The site on this HNH domain-containing protein from Pseudomonadota mixes exposed aromatic and aliphatic side chains with charged and polar ones. A minibinder has to cover the greasy surface without burying a polar group that has no partner. All structures and binding effects described here were inferred by computation, not observed in an experiment.

Target sequence: MTEASKQPRSTYYQAFVRDKFRCVYCEKDILESFDSFAASHLDHLKPESARGPCEDVWNRVTACGVCNSLKGAYDPVPGEHVTEENFATAVANAKDYIQKKRHGEANTSYFRDYQYWLEESAKIKAQSKR

Starting binder: MDGEDFALEVLGEALDEPPDDPEERELVKAFARMVYEELYGPVATPEEAAEAERLLDAIDDPEAARRLVALFRRLRERRRQ

In silico complex, binder last:
Amino acid sequence: MTEASKQPRSTYYQAFVRDKFRCVYCEKDILESFDSFAASHLDHLKPESARGPCEDVWNRVTACGVCNSLKGAYDPVPGEHVTEENFATAVANAKDYIQKKRHGEANTSYFRDYQYWLEESAKIKAQSKR
Amino acid sequence: MDGEDFALEVLGEALDEPPDDPEERELVKAFARMVYEELYGPVATPEEAAEAERLLDAIDDPEAARRLVALFRRLRERRRQ
Repeated sequence: MTEASKQPRSTYYQAFVRDKFRCVYCEKDILESFDSFAASHLDHLKPESARGPCEDVWNRVTACGVCNSLKGAYDPVPGEHVTEENFATAVANAKDYIQKKRHGEANTSYFRDYQYWLEESAKIKAQSKR
Repeated sequence: MDGEDFALEVLGEALDEPPDDPEERELVKAFARMVYEELYGPVATPEEAAEAERLLDAIDDPEAARRLVALFRRLRERRRQ
């Protein structure tokens, strides 16, 4: 057989195609631009700090930059490993945690920074249009 | 990791052994077009742009897919100069 038929698909390929190139937590399409793709992460569903393996496709998911930052070191399956059987539950737990943070104090901090730089950018653009 | 190297690595794997599912195939094609339009189209000559469009349109053909990846690698090197 050809060498291609013997090579396992990379974790990146498997995760992106499984996840349809969408953040599993907020459904952002990471193919909407190269910047979105470049900012995306193959997030550790069980974090490295809780000994989540980096080589297991069931422990790796497509995440946009914001969701990855909000998830941080959250462990969706304390005392367990992520497996094919509990994958959907682990994702749902992480999604719930992230969505709560989006509406909580941490997201307020991101939102304040965004508003600040949005206003500063508008000032700079107005000055540059002379 | 360099995002351009990463993008070509993932795209190359997906085109070398495309998924069987038609929806997944369409996602791979969308990925290839995003890479071309965002990164490599701006540095392509008119001849290379015409070739890229033909190869993108014919991307289900494994020979066209291989030629597309080879063209993208050449254009990546040009971007880096």

The 81-residue binder approached the target with its first two helices and the loop between them. Each mutant was compared with the parent sequence, meaning the best design up to that point.

Put simply, F31Y was predicted to loosen the binder's hold. Phe31, on helix 2, had nestled against the target's Phe21, Leu31 and Phe37, whereas the tyrosine mutant could not be placed reliably. That apolar patch probably had neither room nor a partner for a hydroxyl.

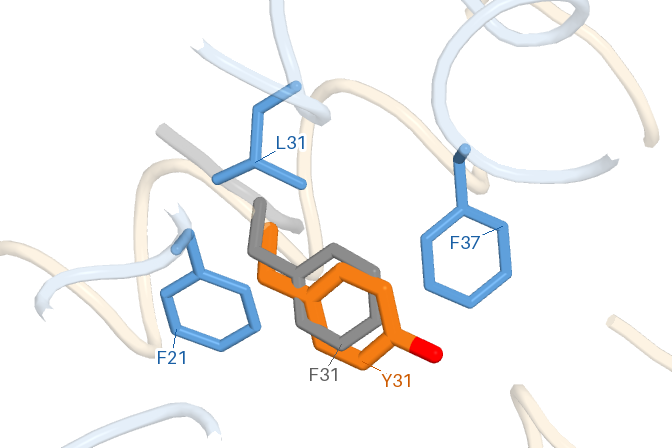
F31Y beside target Phe21, Leu31 and Phe37, with the old side chain gray, the new one orange and target residues blue. In every panel, a dashed line is a polar contact in that particular model; the text follows the consensus of the predictions, so the two can differ.

Set against the parent sequence, E4Q came out weaker in the prediction. Glu4, on helix 1, had only grazed the target's Phe34, yet swapping its acid for an amide left the docking uncertain. So marginal a contact did not explain the loss.

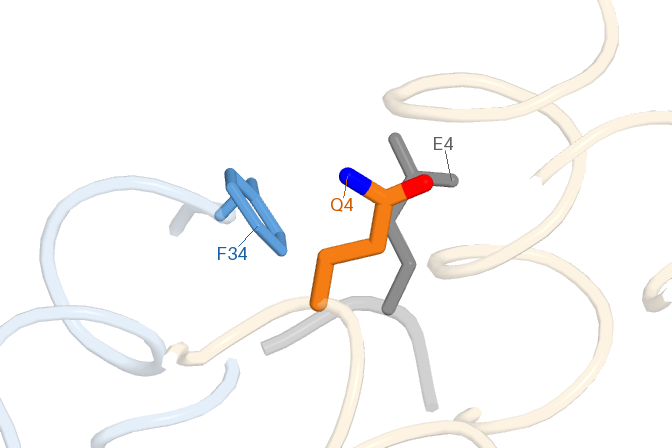
E4Q with target Phe34.

The F6D mutant looked like a step backward for predicted binding. Phe6 had reached from helix 1 to the target's Tyr12, Phe16 and Phe37, and with aspartate no dependable complex emerged. A short carboxylate would cover little of those rings and be costly to strip of water.

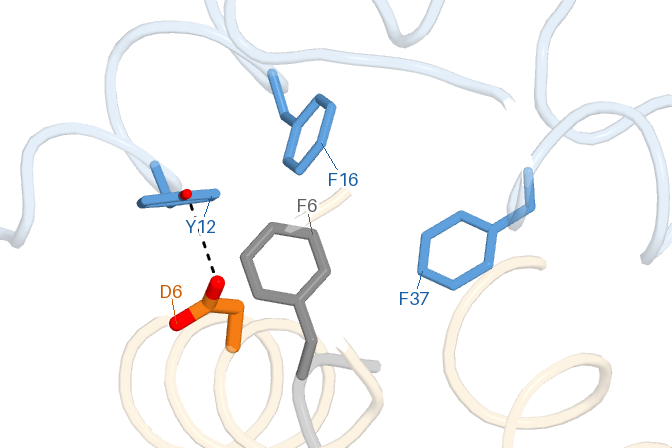
F6D with target Tyr12, Phe16 and Phe37.

For A14Y, the computed effect on binding was unfavorable. The methyl of Ala14, on helix 1, had rested on the target's Tyr13, and the mutant had no well-defined binding mode. The helices likely sat too close there to admit a ring.

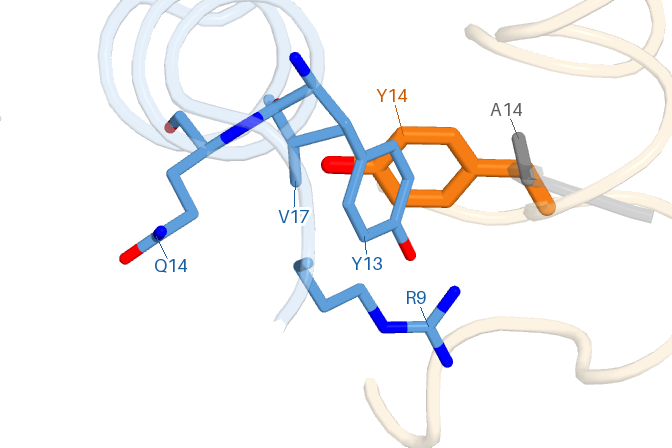
A14Y, overlaid on the earlier design's pose, with target Arg9, Tyr13, Gln14 and Val17.

D16G made the modelled binder stick far more tightly, and became the parent sequence. Neither aspartate nor glycine, at the end of helix 1, kept up any contact with the target, although the binder's Met34 now reached target Leu31. Glycine may have eased the turn into the loop, but the contacts alone did not account for so large a gain.

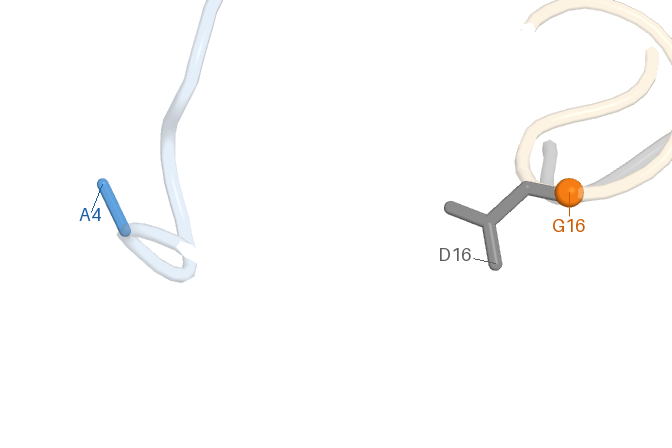
D16G with target Ala4.

Beside this new parent, E24D was expected to bind more weakly. Glu24, on helix 2, had leaned on the target's Val17; aspartate kept that contact and added a salt bridge to target Lys20. Binder Pro19 also met target Tyr13, but binder Met34 lost target Leu31. The new ion pair evidently did not pay for the shorter side chain and altered packing.

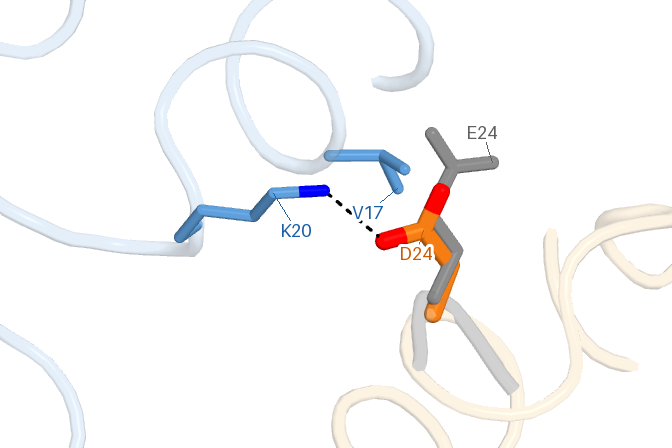
E24D with target Val17 and Lys20.

Frankly, E24K looked like a long step backward in the model. Where glutamate had touched the target's Val17, lysine gave no trustworthy arrangement. Reversing the charge near target Arg18 and Lys20 plausibly introduced repulsion.

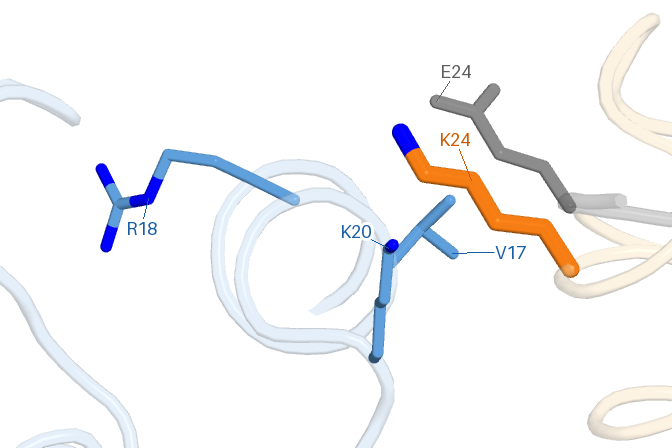
E24K with target Val17, Arg18 and Lys20.

The predicted effect of E24R was strongly unfavorable. Arginine kept the contact with target Val17, lay against Lys20 and hydrogen-bonded to the backbone of Val17 and Arg18. However, its charge sat close to that of Lys20, and the binder's Met34 and Glu38 both left target Ser33. Repulsion seemed to outweigh the added bonds.

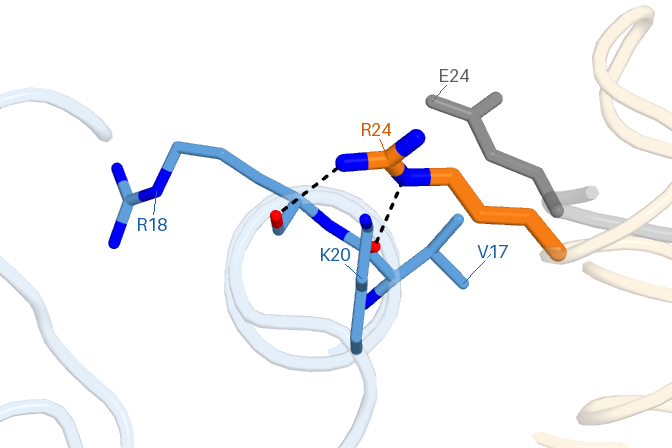
E24R with target Val17, Arg18 and Lys20.

In short, G3P tightened predicted binding, and it joined D16G in the parent sequence. Gly3 had merely brushed the target's Phe34 and Phe37, while proline settled onto Phe34 and Ala38, though binder Met34 gave up target Phe37. Proline offers a compact apolar ring and suits the first turn of a helix, and either property may have helped.

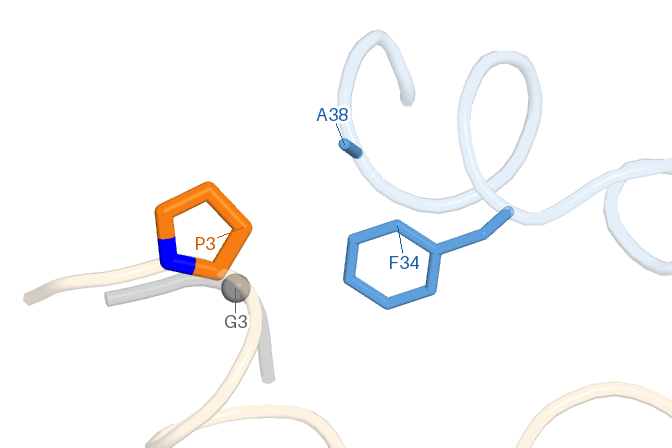
G3P with target Phe34 and Ala38.

Measured against the proline parent in the model, P3L bound far more weakly. The fit of Pro3 to the target's Phe34 and Ala38 gave way to an unresolved docking. Leucine is also apolar, so its branched shape may have been the difficulty.

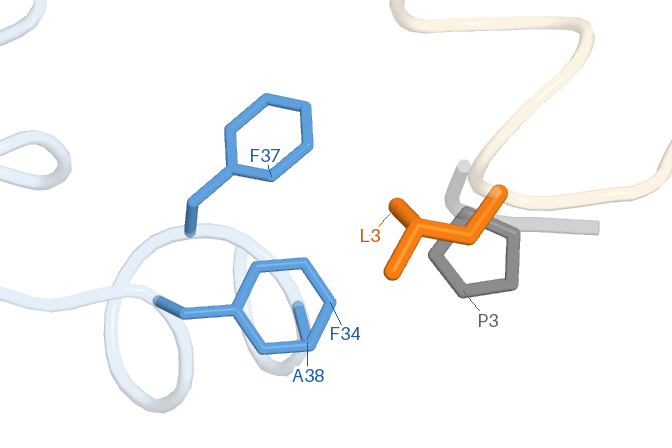
P3L with target Phe34, Phe37 and Ala38.

The E9D mutant looked like a wash for predicted affinity, so the parent stayed. Neither acid at this helix 1 position engaged the target consistently, and the charge was unchanged.

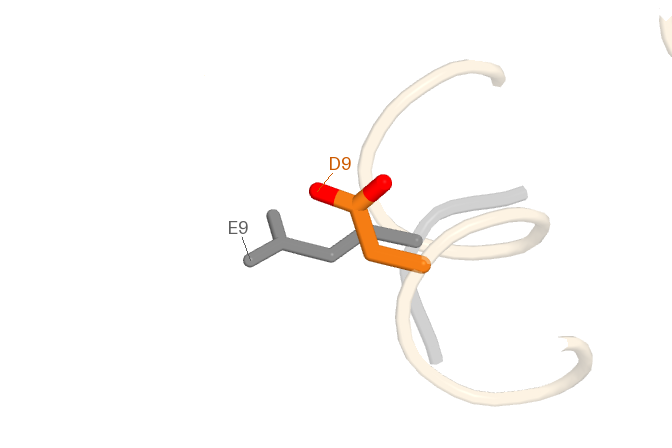
E9D, with no target residue near enough to draw.

For E23R, the computed effect was neutral. Glu23, on helix 2, had only skimmed the target's Lys20 in the parent, and arginine found no lasting partner. Charge apparently mattered little at this edge of the interface.

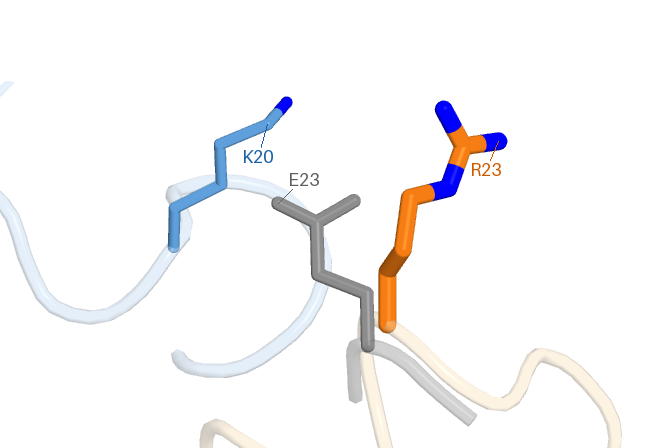
E23R with target Lys20.

E23Q left the binder predicted to stick just as before. Glutamine dropped the faint contact with target Lys20, suggesting that it had contributed little, and Glu23 was retained.

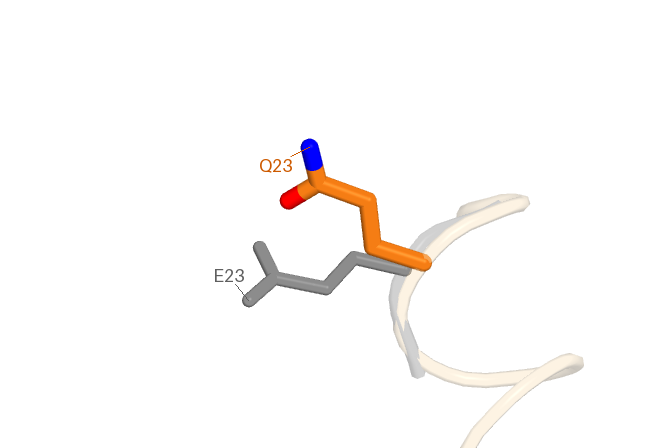
E23Q, with the old binder overlaid on the new pose and no target residue near enough to draw.

P3M and the parent sequence were expected to bind about equally, so proline stayed. Methionine kept target Ala38 but exchanged Phe34 for Phe37. Farther off, binder Glu24 gained a hydrogen bond to target Tyr13, while binder Val10 lost target Phe16 and the backbone bonds around the loop were reshuffled. A flexible, unbranched chain could perhaps adapt where leucine could not.

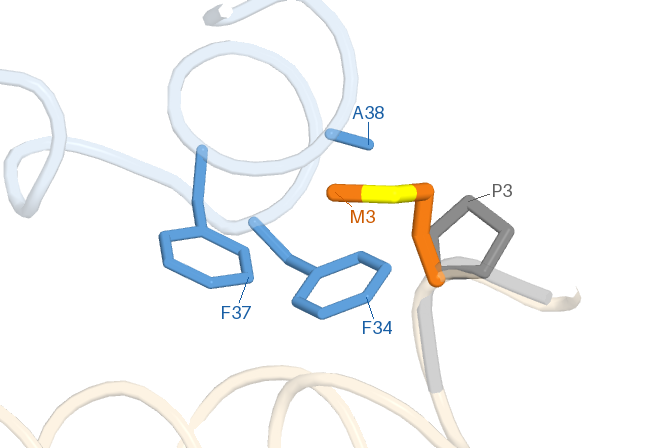
P3M with target Phe34, Phe37 and Ala38.

Honestly, F31E looked like a major setback for predicted binding. Without the ring that had joined the target's Phe21, Leu31 and Phe37, no credible complex formed in the model. Glutamate would both remove apolar surface and bury an unpaired charge.

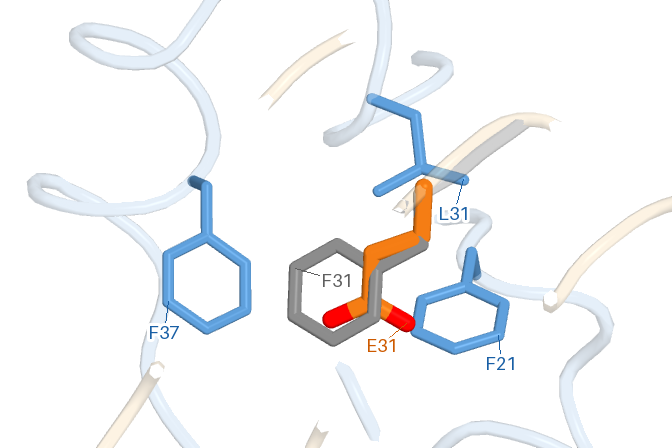
F31E, overlaid on the earlier design's pose, with target Phe21, Leu31 and Phe37.

The modelled effect of E38R was heavily unfavorable. Glu38, on helix 2, had lain along the target's Ser33 and Phe34 and hydrogen-bonded to the Phe34 backbone; the arginine mutant could not be docked convincingly. A carboxylate can accept a bond from a backbone NH near the start of a helix, which arginine's side chain cannot.

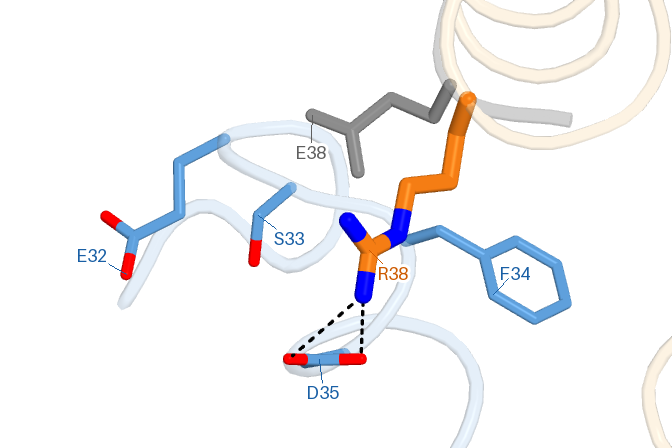
E38R with target Glu32, Ser33, Phe34 and Asp35.

Put simply, E38K was predicted to make the binder stick far less tightly. Lysine still touched target Phe34 but lost Ser33 and the backbone hydrogen bond. Binder Glu17 also lost its bond to target Tyr13, and binder Phe31 slipped off target Phe21. Despite the nearby target acids Glu32 and Asp35, this position seemed to need an acceptor.

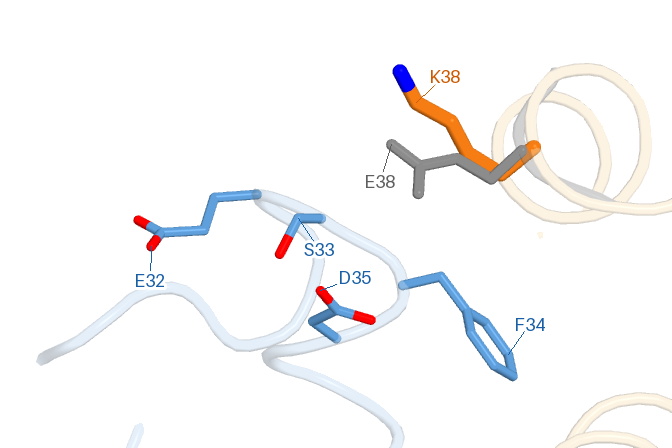
E38K with target Glu32, Ser33, Phe34 and Asp35.

Between L39R and the parent sequence, the prediction found little difference, and leucine was kept. At this helix 2 position, arginine preserved leucine's contact with target Phe34 and added a salt bridge to Asp35, while the binder's Ala7 and Val35 also reached Phe34. Its aliphatic stem probably stood in for leucine, with an exposed ion pair adding little.

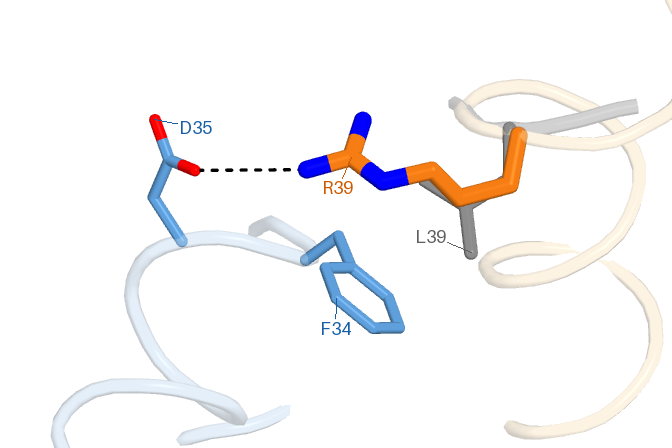
L39R with target Phe34 and Asp35.

The F31W mutant looked like a large step backward in computed affinity. Tryptophan met the same target Phe21, Leu31 and Phe37 as phenylalanine, but binder Val10 moved from target Phe16 to Tyr12 and Tyr13, and binder Pro19 reached target Val17. The larger ring presumably disturbed the seating of the whole interface.

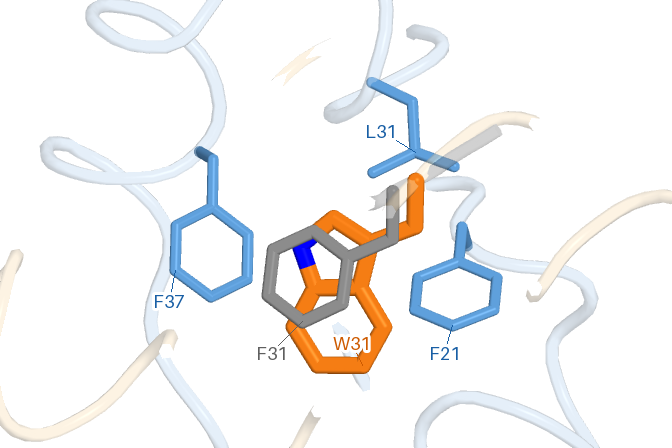
F31W with target Phe21, Leu31 and Phe37.

The best design overall carried G3P and D16G. It was predicted to bind far better than the starting binder, with a confidently modelled interface.

Final binder: MDPEDFALEVLGEALGEPPDDPEERELVKAFARMVYEELYGPVATPEEAAEAERLLDAIDDPEAARRLVALFRRLRERRRQ

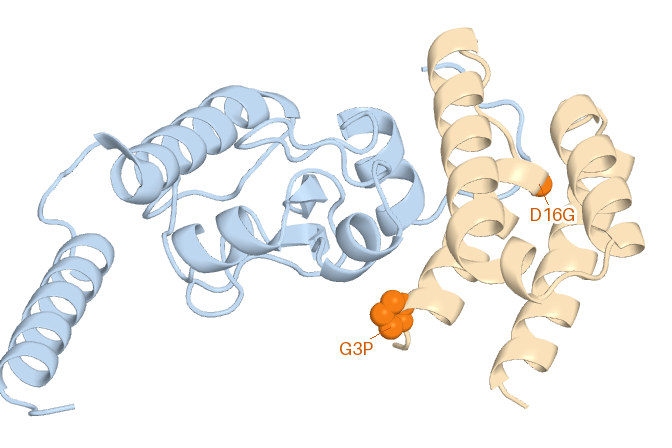
The final complex, with the target pale blue, the binder pale orange and side chains that differ from the start as orange spheres.

The predictions favored a closely fitted apolar center. The binder's Phe6 covered target Tyr12, Phe16 and Phe37, and its Phe31 covered target Phe21, Leu31 and Phe37. Acids were disfavored at both positions, as was a hydroxyl or larger ring at 31. Binder Ala7, Val10, Leu27 and Met34 filled out this surface, while Glu13 and the loop backbone supplied hydrogen bonds around target Arg9, Ser10 and Tyr13, though none of these was mutated.

Around that center, the models preferred proline or methionine to leucine at binder position 3, a small residue at 14 facing target Tyr13, glycine at 16 and, for unclear reasons, glutamate at 4. They favored glutamate at 24, beside target Val17 and Lys20, and at 38, against the target's Phe34 backbone, with positive charge to be avoided at both. Binder positions 9, 23 and 39 tolerated the changes tried. Added salt bridges brought no predicted gain, so the better course appeared to be preserving the fit of the aromatic center and the acids that flanked it.